Engineering an antibody Fv against a Streptomyces N-acetyltransferase

The starting design was an antibody Fv, a paired VH and VL, set against a RimJ/RimL family protein N-acetyltransferase from Streptomyces, possibly a single domain of it. Every structure and binding outcome described here came from computation rather than experiment. Residues are numbered sequentially along each chain, not by an antibody convention.

Target sequence: MASGACRSLARWAFDDAGLFRLELGHRVNNPASCRVAGAAGFAVEGLQRQKLEYDGVRHDVETHARLATDPEPAEAGRPARPPAT

Starting design: VH: EVQLVQSGAEVKKPGESLKISCKASGYTFTRYRMGWVRQMPGKGLEWMGIIYINNGGTRYSPSFQGQVTISADKSISTAYLQWSSLKASDTAMYYCARINQYYPGLEYWGQGTLVTVSS VL: DIQMTQSPSSLSASVGDRVTITCQASQDIDDYLNWYQQKPGKAPKLLIYDADYLETGVPSRFSGSGSGTDFTLTISSLQPEDIATYYCQQDENTTLFTFGQGTKVEIK

The predicted pose of the binder on its target:
Amino acid sequence: MASGACRSLARWAFDDAGLFRLELGHRVNNPASCRVAGAAGFAVEGLQRQKLEYDGVRHDVETHARLATDPEPAEAGRPARPPAT
Amino acid sequence: EVQLVQSGAEVKKPGESLKISCKASGYTFTRYRMGWVRQMPGKGLEWMGIIYINNGGTRYSPSFQGQVTISADKSISTAYLQWSSLKASDTAMYYCARINQYYPGLEYWGQGTLVTVSS
Amino acid sequence: DIQMTQSPSSLSASVGDRVTITCQASQDIDDYLNWYQQKPGKAPKLLIYDADYLETGVPSRFSGSGSGTDFTLTISSLQPEDIATYYCQQDENTTLFTFGQGTKVEIK
Repeated sequence: MASGACRSLARWAFDDAGLFRLELGHRVNNPASCRVAGAAGFAVEGLQRQKLEYDGVRHDVETHARLATDPEPAEAGRPARPPAT
Repeated sequence: EVQLVQSGAEVKKPGESLKISCKASGYTFTRYRMGWVRQMPGKGLEWMGIIYINNGGTRYSPSFQGQVTISADKSISTAYLQWSSLKASDTAMYYCARINQYYPGLEYWGQGTLVTVSS
Repeated sequence: DIQMTQSPSSLSASVGDRVTITCQASQDIDDYLNWYQQKPGKAPKLLIYDADYLETGVPSRFSGSGSGTDFTLTISSLQPEDIATYYCQQDENTTLFTFGQGTKVEIK
């Protein structure tokens, strides 16, 4: 569900808004967001040290990107499993 | 064809330094993360740490923080694992492995580098 | 720190047998678990990711299941080439993994 929404937004951003590069990041302890990004064709690019803070704890952020020239997710990545309910 | 070719076996004495290498070919080196895994003789696999080749970010398993250094040279598509002072307990097989771009699976592995540290 | 416990530590089975290996996490890791095969004298090979997705080129006799804390790798019909040690690995944190201690599978 979330990866499908992310793919649809990316398609709109490339085709209608004319953007070339999309980025997203997630805390390294948020694997659900990692899988959503991967299933939407966003490849991992880097690590941002201690970028986010929640409840006094700092977290690393893993960054992903997808370019307008990258293959569609069905060609480049593996389908994400839906999150468990 | 993706290949990870590791440097040859090493025989060292305690206290010596060592840097082993993992040369990547068949893909764009900077687009993937690389991990290092230790396997002590007759034992299981142990995660050591990761490098994000693109920006050089590293993270280590707590057991290895401060014990080893992970690095890379983008110009020759090579990742490194380094000790400043070896111990006998560092005797093990060491693997490099490429992490998939879209999920954190170790999809391609080097052949391993056997490090023997004897007093 | 997430501990991964595999059982059994070793097993012997005949060609054609159904083999089941289990992996238990010390805390809920949803389905963020991978399985690896290491044949004697070789580097490990990724078999399964996200608990139940087969990696490309992996024979369909391999399957994974489970979520939360309890996971299973199944070989529906054991073949001679499946002699190996099998490892589970959690990736709840995308930079900090933990392997199980391994399960050695032998042909009887």

The Fv lay across a helix, neighbouring strands and an arginine-rich loop. On the strands, VH R33 formed a salt bridge with target E62, VH Y52 packed on target V44, G46 and L47, and VH Q101 paired its backbone with that of target V44. VL Y32 rested on the helix at target P31, A32 and R35, while VL aspartates met target R35 and the loop residue R81. Each variant was compared with the parent sequence, meaning the best design up to that point.

1. VH Y102F with VL D30V/D31N left predicted binding about the same, and the parent sequence was kept. In CDR-H3, phenylalanine preserved the tyrosine's packing on target G38, G41, F42 and A43 but lost A76 and G77, suggesting that the ring mattered more than its hydroxyl. In CDR-L1, position 30 made no steady contact either way, and the neutral VL N31 gave up a salt bridge to target R81 at no evident net cost.

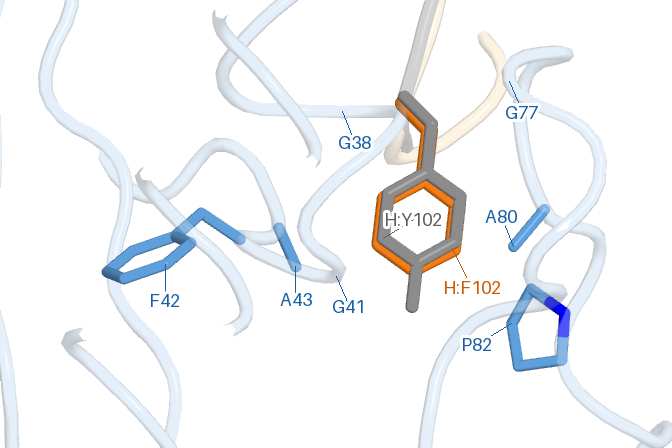
VH Y102F beside target G38, G41, F42 and A43, with the old side chain gray, the new one orange and target residues blue. In every panel, a dashed line is a polar contact in that particular model; the discussion ignores those that don't recur across predictions.

2. With VL Y32R/Y53A, predicted binding was weaker, and the edits were dropped. VL Y32 in CDR-L1 had packed on the helix and hydrogen-bonded to the backbone of target A32, while VL Y53 in CDR-L2 had engaged target R81. The variant could not be placed reliably, so its new contacts were unknown. Removing both rings and putting a positive charge near target R35 were plausible liabilities.

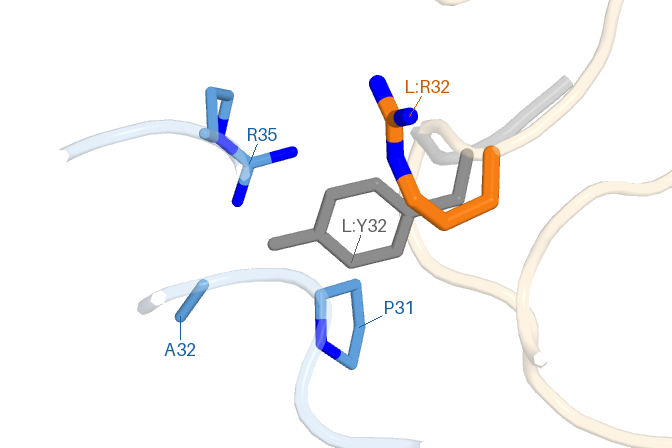
VL Y32R with target P31, A32 and R35.

3. VH G105L was predicted to boost binding, and it entered the parent sequence. Neither glycine nor leucine at this CDR-H3 position touched the target steadily. However, nearby VH Y103 gained packing on target R35 and G38 and a hydrogen bond to the backbone of A39, while VL Y49 lost its packing on target R78. Leucine is bulkier and allows fewer backbone conformations than glycine, so it may have held the loop in a shape that presented VH Y103 to the helix.

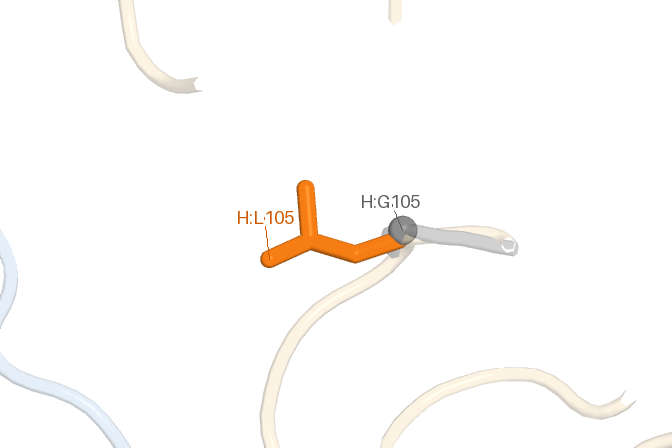
VH G105L, with no target residue near enough to be drawn.

4. The edits VH R59T and VL T94V improved the modelled interface, and both were carried forward. In CDR-H2, the shorter threonine gave up a salt bridge with target D60 and only grazed L47. In CDR-L3, valine kept the backbone hydrogen bond to target V28 and the packing on C34. It lost the threonine's hydrogen bond to target E62 but now packed on V28, P31 and E62. Replacing a hydroxyl with a methyl probably suited this partly nonpolar site, although the gain could not be assigned to either edit alone.

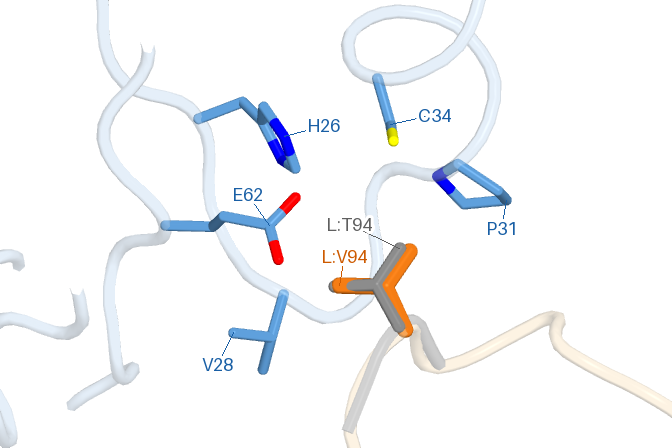
VL T94V among target H26, V28, P31, C34 and E62.

5. VH G57V had little predicted effect and was not retained. Glycine in CDR-H2 had only brushed target L47, whereas valine packed on L47 and R49. Meanwhile VH N55 lost its hydrogen bond to the backbone of target L47, so the added packing may have been offset.

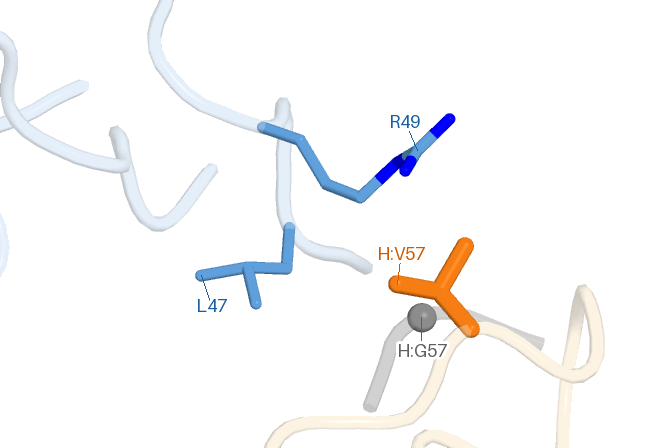
VH G57V next to target L47 and R49.

6. After VL E92Y, predicted binding was essentially unchanged, and the parent sequence stood. Tyrosine at this CDR-L3 position packed on target P31, as glutamate had. Aromatic rings often sit well against proline, but this one found no new partner, and packing was lost between VL Y32 and target A32 and between VL Y53 and target P79.

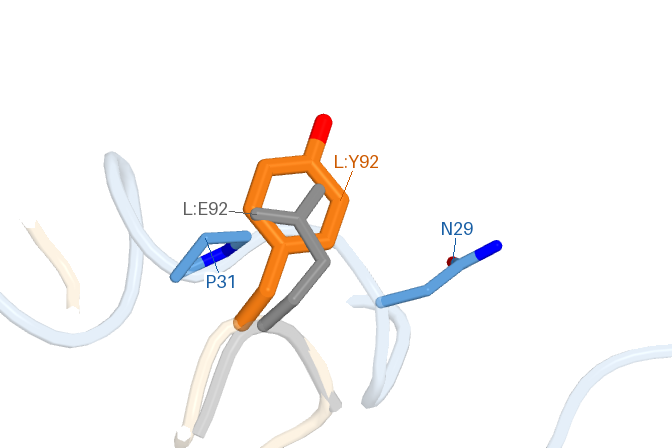
VL E92Y near target N29 and P31.

7. Combining VH R33H with VL N93V made predicted binding far weaker, and the variant was rejected. Histidine in CDR-H1 packed on target V44 and E45 and hydrogen-bonded to the V44 backbone, but the salt bridge to E62 disappeared. VH Y52 also lost its packing on target E62, and VH N55 its bond to target L47. In CDR-L3, VL V93 stayed on target V28 and added N29. The lost charge pair was the likelier cause, since histidine is shorter than arginine and usually neutral.

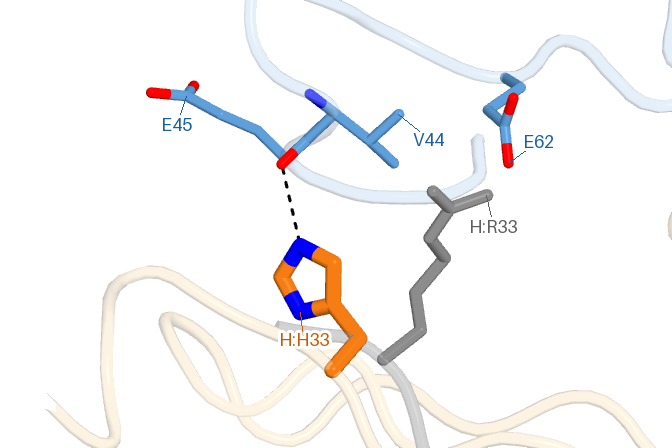
VH R33H with target V44, E45 and E62.

8. For VH N100F/E107D with VL V94T, the predicted effect was negative, and none of the edits was kept. The two CDR-H3 positions, previously without steady contacts, both reached target R78, phenylalanine by packing and aspartate by a salt bridge. The restored VL T94 regained its hydrogen bond to target E62. Against this, VH Y103 and N55 lost their bonds to the backbones of target A39 and L47, respectively. The result was consistent with a preference for valine at VL 94, but a disturbed CDR-H3 could equally have explained it.

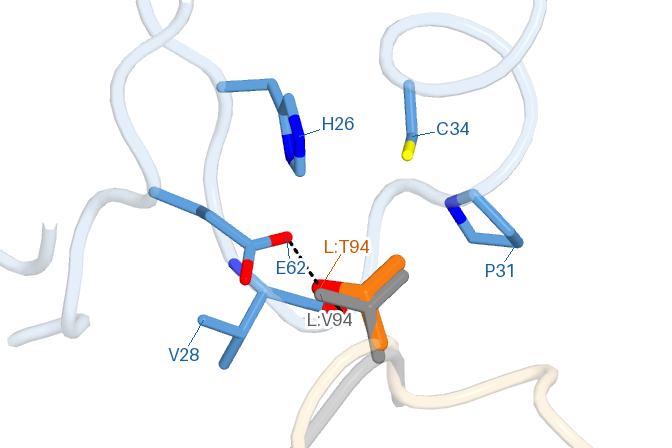
VL V94T among target H26, V28, P31, C34 and E62.

9. VH Y32N/Y52T with VL Y53W caused the modelled interface to deteriorate sharply, and the edits were discarded. VH Y52 in CDR-H2 had spanned target V44, G46 and L47 and both packed on and hydrogen-bonded to E62. Threonine reached only target E45 and G46, which probably left much of the strand surface uncovered. VH position 32 made no steady contact in either form, and VL W53 packed on target R78 in place of P79. The bond from VH Y103 to target A39 was also lost.

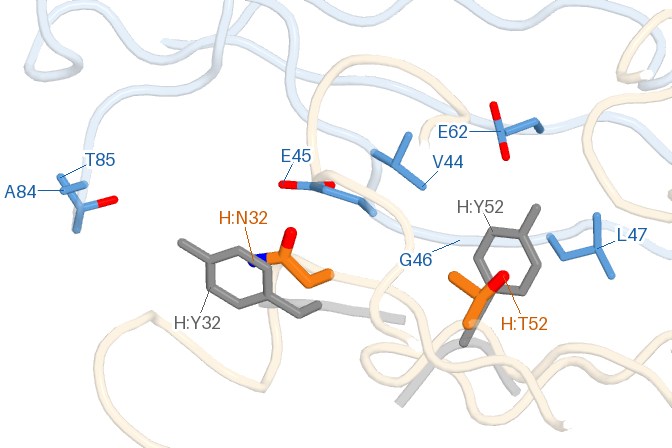
VH Y52T and Y32N, shown with target residues including V44, E45, G46, L47 and E62.

10. The pair VH R33M and VL E55Q was predicted to diminish binding greatly, so the parent sequence remained. Methionine preserved the packing on target V44 but, being uncharged, could not form the salt bridge with E62. VL position 55 in CDR-L2 had no steady contact before or after, and VL Y32 lost its packing on target A32. A second large loss on replacing VH R33 strengthened the inference that its charge mattered, though it was never edited alone.

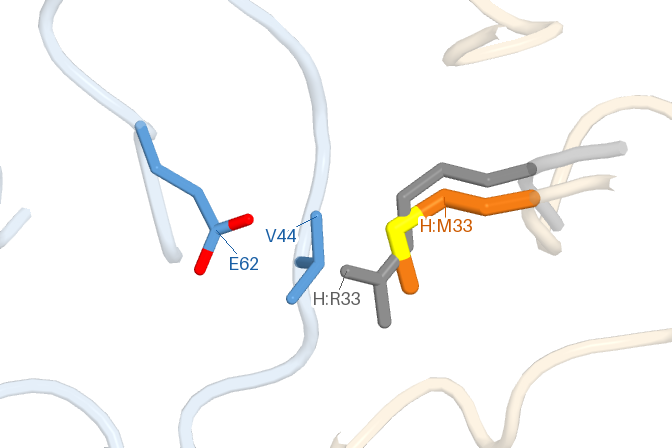
VH R33M with target V44 and E62.

11. With VH L105A and VL E55D, predicted binding was much weaker, and both edits were rejected. Neither position contacted the target steadily, before or after. Yet VH Y103 lost its packing on target G38 and its bond to A39, both acquired when leucine was introduced, and VL Y53 left target P79. This suggested that alanine was too small to support CDR-H3 as leucine had, although shortening the VL side chain may have contributed.

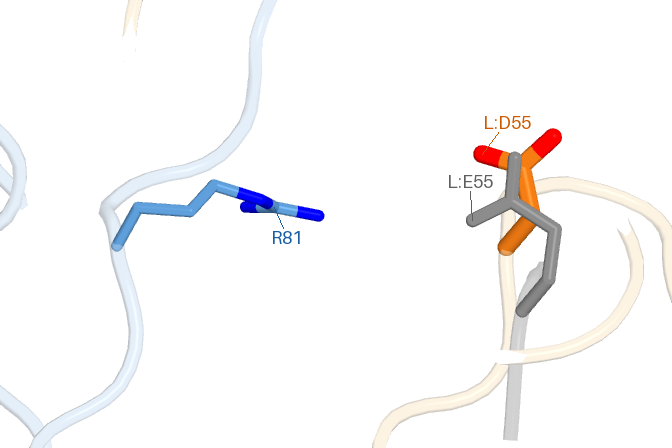
VL E55D near target R81.

12. VH N54A/Y108R with VL Y53F had a roughly neutral predicted effect and was not adopted. VH position 54 only skimmed target E45 in either form, and VH position 108 made no steady contact. VL F53 extended its packing from target P79 to A80 and R81, and VL Y49 gained a hydrogen bond to the P79 backbone. These additions along the target loop brought no evident benefit.

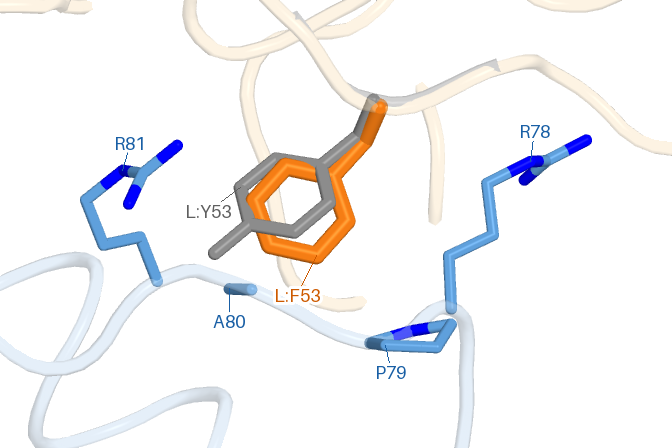
VL Y53F alongside target R78, P79, A80 and R81.

13. Under VL Y32E/Y49E/V94K, the modelled interface deteriorated severely, and the edits were set aside. VL E32 and the framework residue VL E49 formed salt bridges with target R35 and R81, respectively. However, VL E32 lacked the tyrosine's packing on target A32 and R35 and its backbone bond to A32. VL K94 kept the backbone bond to target V28 but lost packing on V28 and E62, and VH Y103 no longer packed on target R35. The new charge pairs apparently could not compensate for the lost close packing.

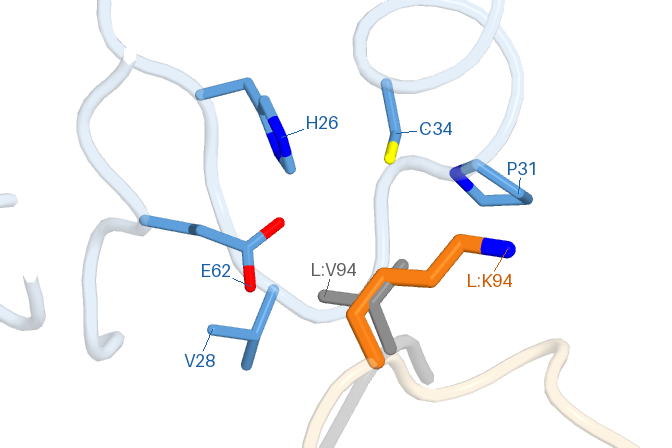
VL V94K among target H26, V28, P31, C34 and E62.

14. VH G57V together with VL D91N/E92Y gave stronger predicted binding and became the parent sequence. As before, VH V57 packed on target L47 and R49 while VH N55 lost its hydrogen bond, and VL Y92 rested on target P31. VL N91 in CDR-L3 surrendered a salt bridge with target R35 and only brushed P31. Packing appeared between VH T59 and target L47, VL D50 and target R81, and VL V94 and target H26. Since VH G57V and VL E92Y had each been neutral alone, the gain arose from VL D91N or from the combination. Burying less negative charge may have helped, given that VL D50 could still pair with target R35.

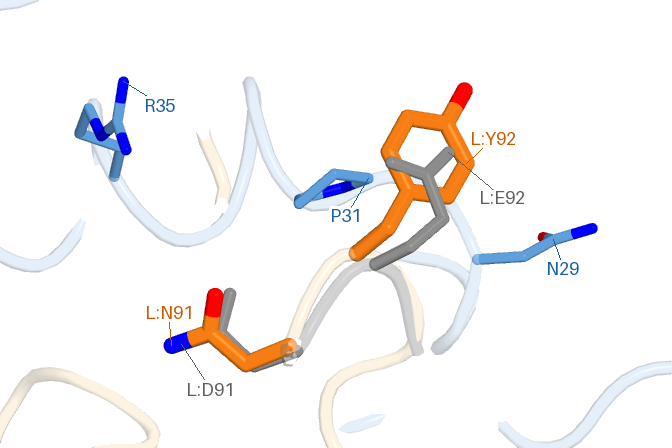
VL E92Y and D91N near target N29, P31 and R35.

15. The predicted effect of VH R31P/N100L was negative, and neither edit was carried forward. Proline in CDR-H1 made only marginal contact with target V44, as arginine had, and leucine in CDR-H3 lost a faint contact with target R78. VH P104 gained packing on target C34, while VL V94 lost packing on target E62. These small shifts did not clearly explain the decline.

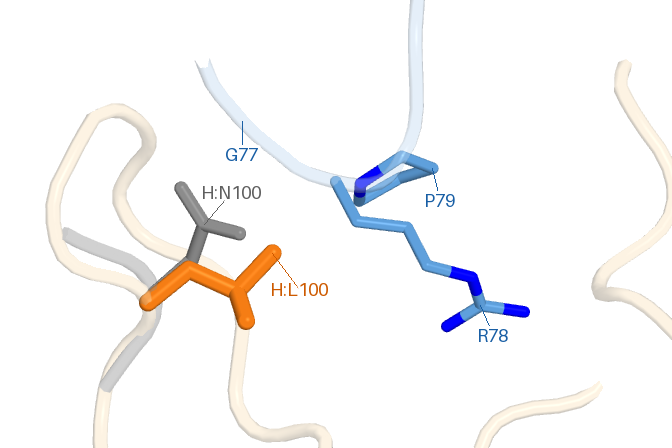
VH N100L with target G77, R78 and P79.

The best design overall was variant 14, carrying VH G57V/R59T/G105L and VL D91N/E92Y/T94V. Its interface was modelled with confidence, and its predicted binding was far stronger than that of the starting design.

Final design: VH: EVQLVQSGAEVKKPGESLKISCKASGYTFTRYRMGWVRQMPGKGLEWMGIIYINNGVTTYSPSFQGQVTISADKSISTAYLQWSSLKASDTAMYYCARINQYYPLLEYWGQGTLVTVSS VL: DIQMTQSPSSLSASVGDRVTITCQASQDIDDYLNWYQQKPGKAPKLLIYDADYLETGVPSRFSGSGSGTDFTLTISSLQPEDIATYYCQQNYNVTLFTFGQGTKVEIK

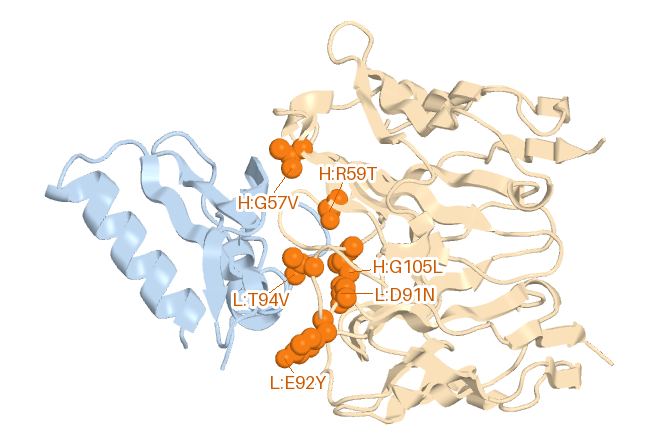
The whole final complex, with the target pale blue, the Fv pale orange and side chains that differ from the start as orange spheres.

On the target's strands, the predictions favored arginine at VH 33 to pair with target E62 and tyrosine at VH 52 to cover target V44, G46 and L47, alongside the backbone bond from VH Q101 to target V44. Around the helix, they favored aromatic rings at VL 32 and VH 102 and 103, with a bulky leucine at VH 105 apparently supporting CDR-H3. Valine at VL 94 suited the site formed by target V28, P31 and C34. VL D31, D50 and E55 met target R35, R78 and R81 in the final model, but extra salt bridges did not reliably help, and those from VH R59 and VL D91 were dispensable. Although most of the evidence came from combined edits, the predictions argued against removing the charge at VH 33, shrinking VH 52 or 105, and placing charged side chains at VL 32 or 94.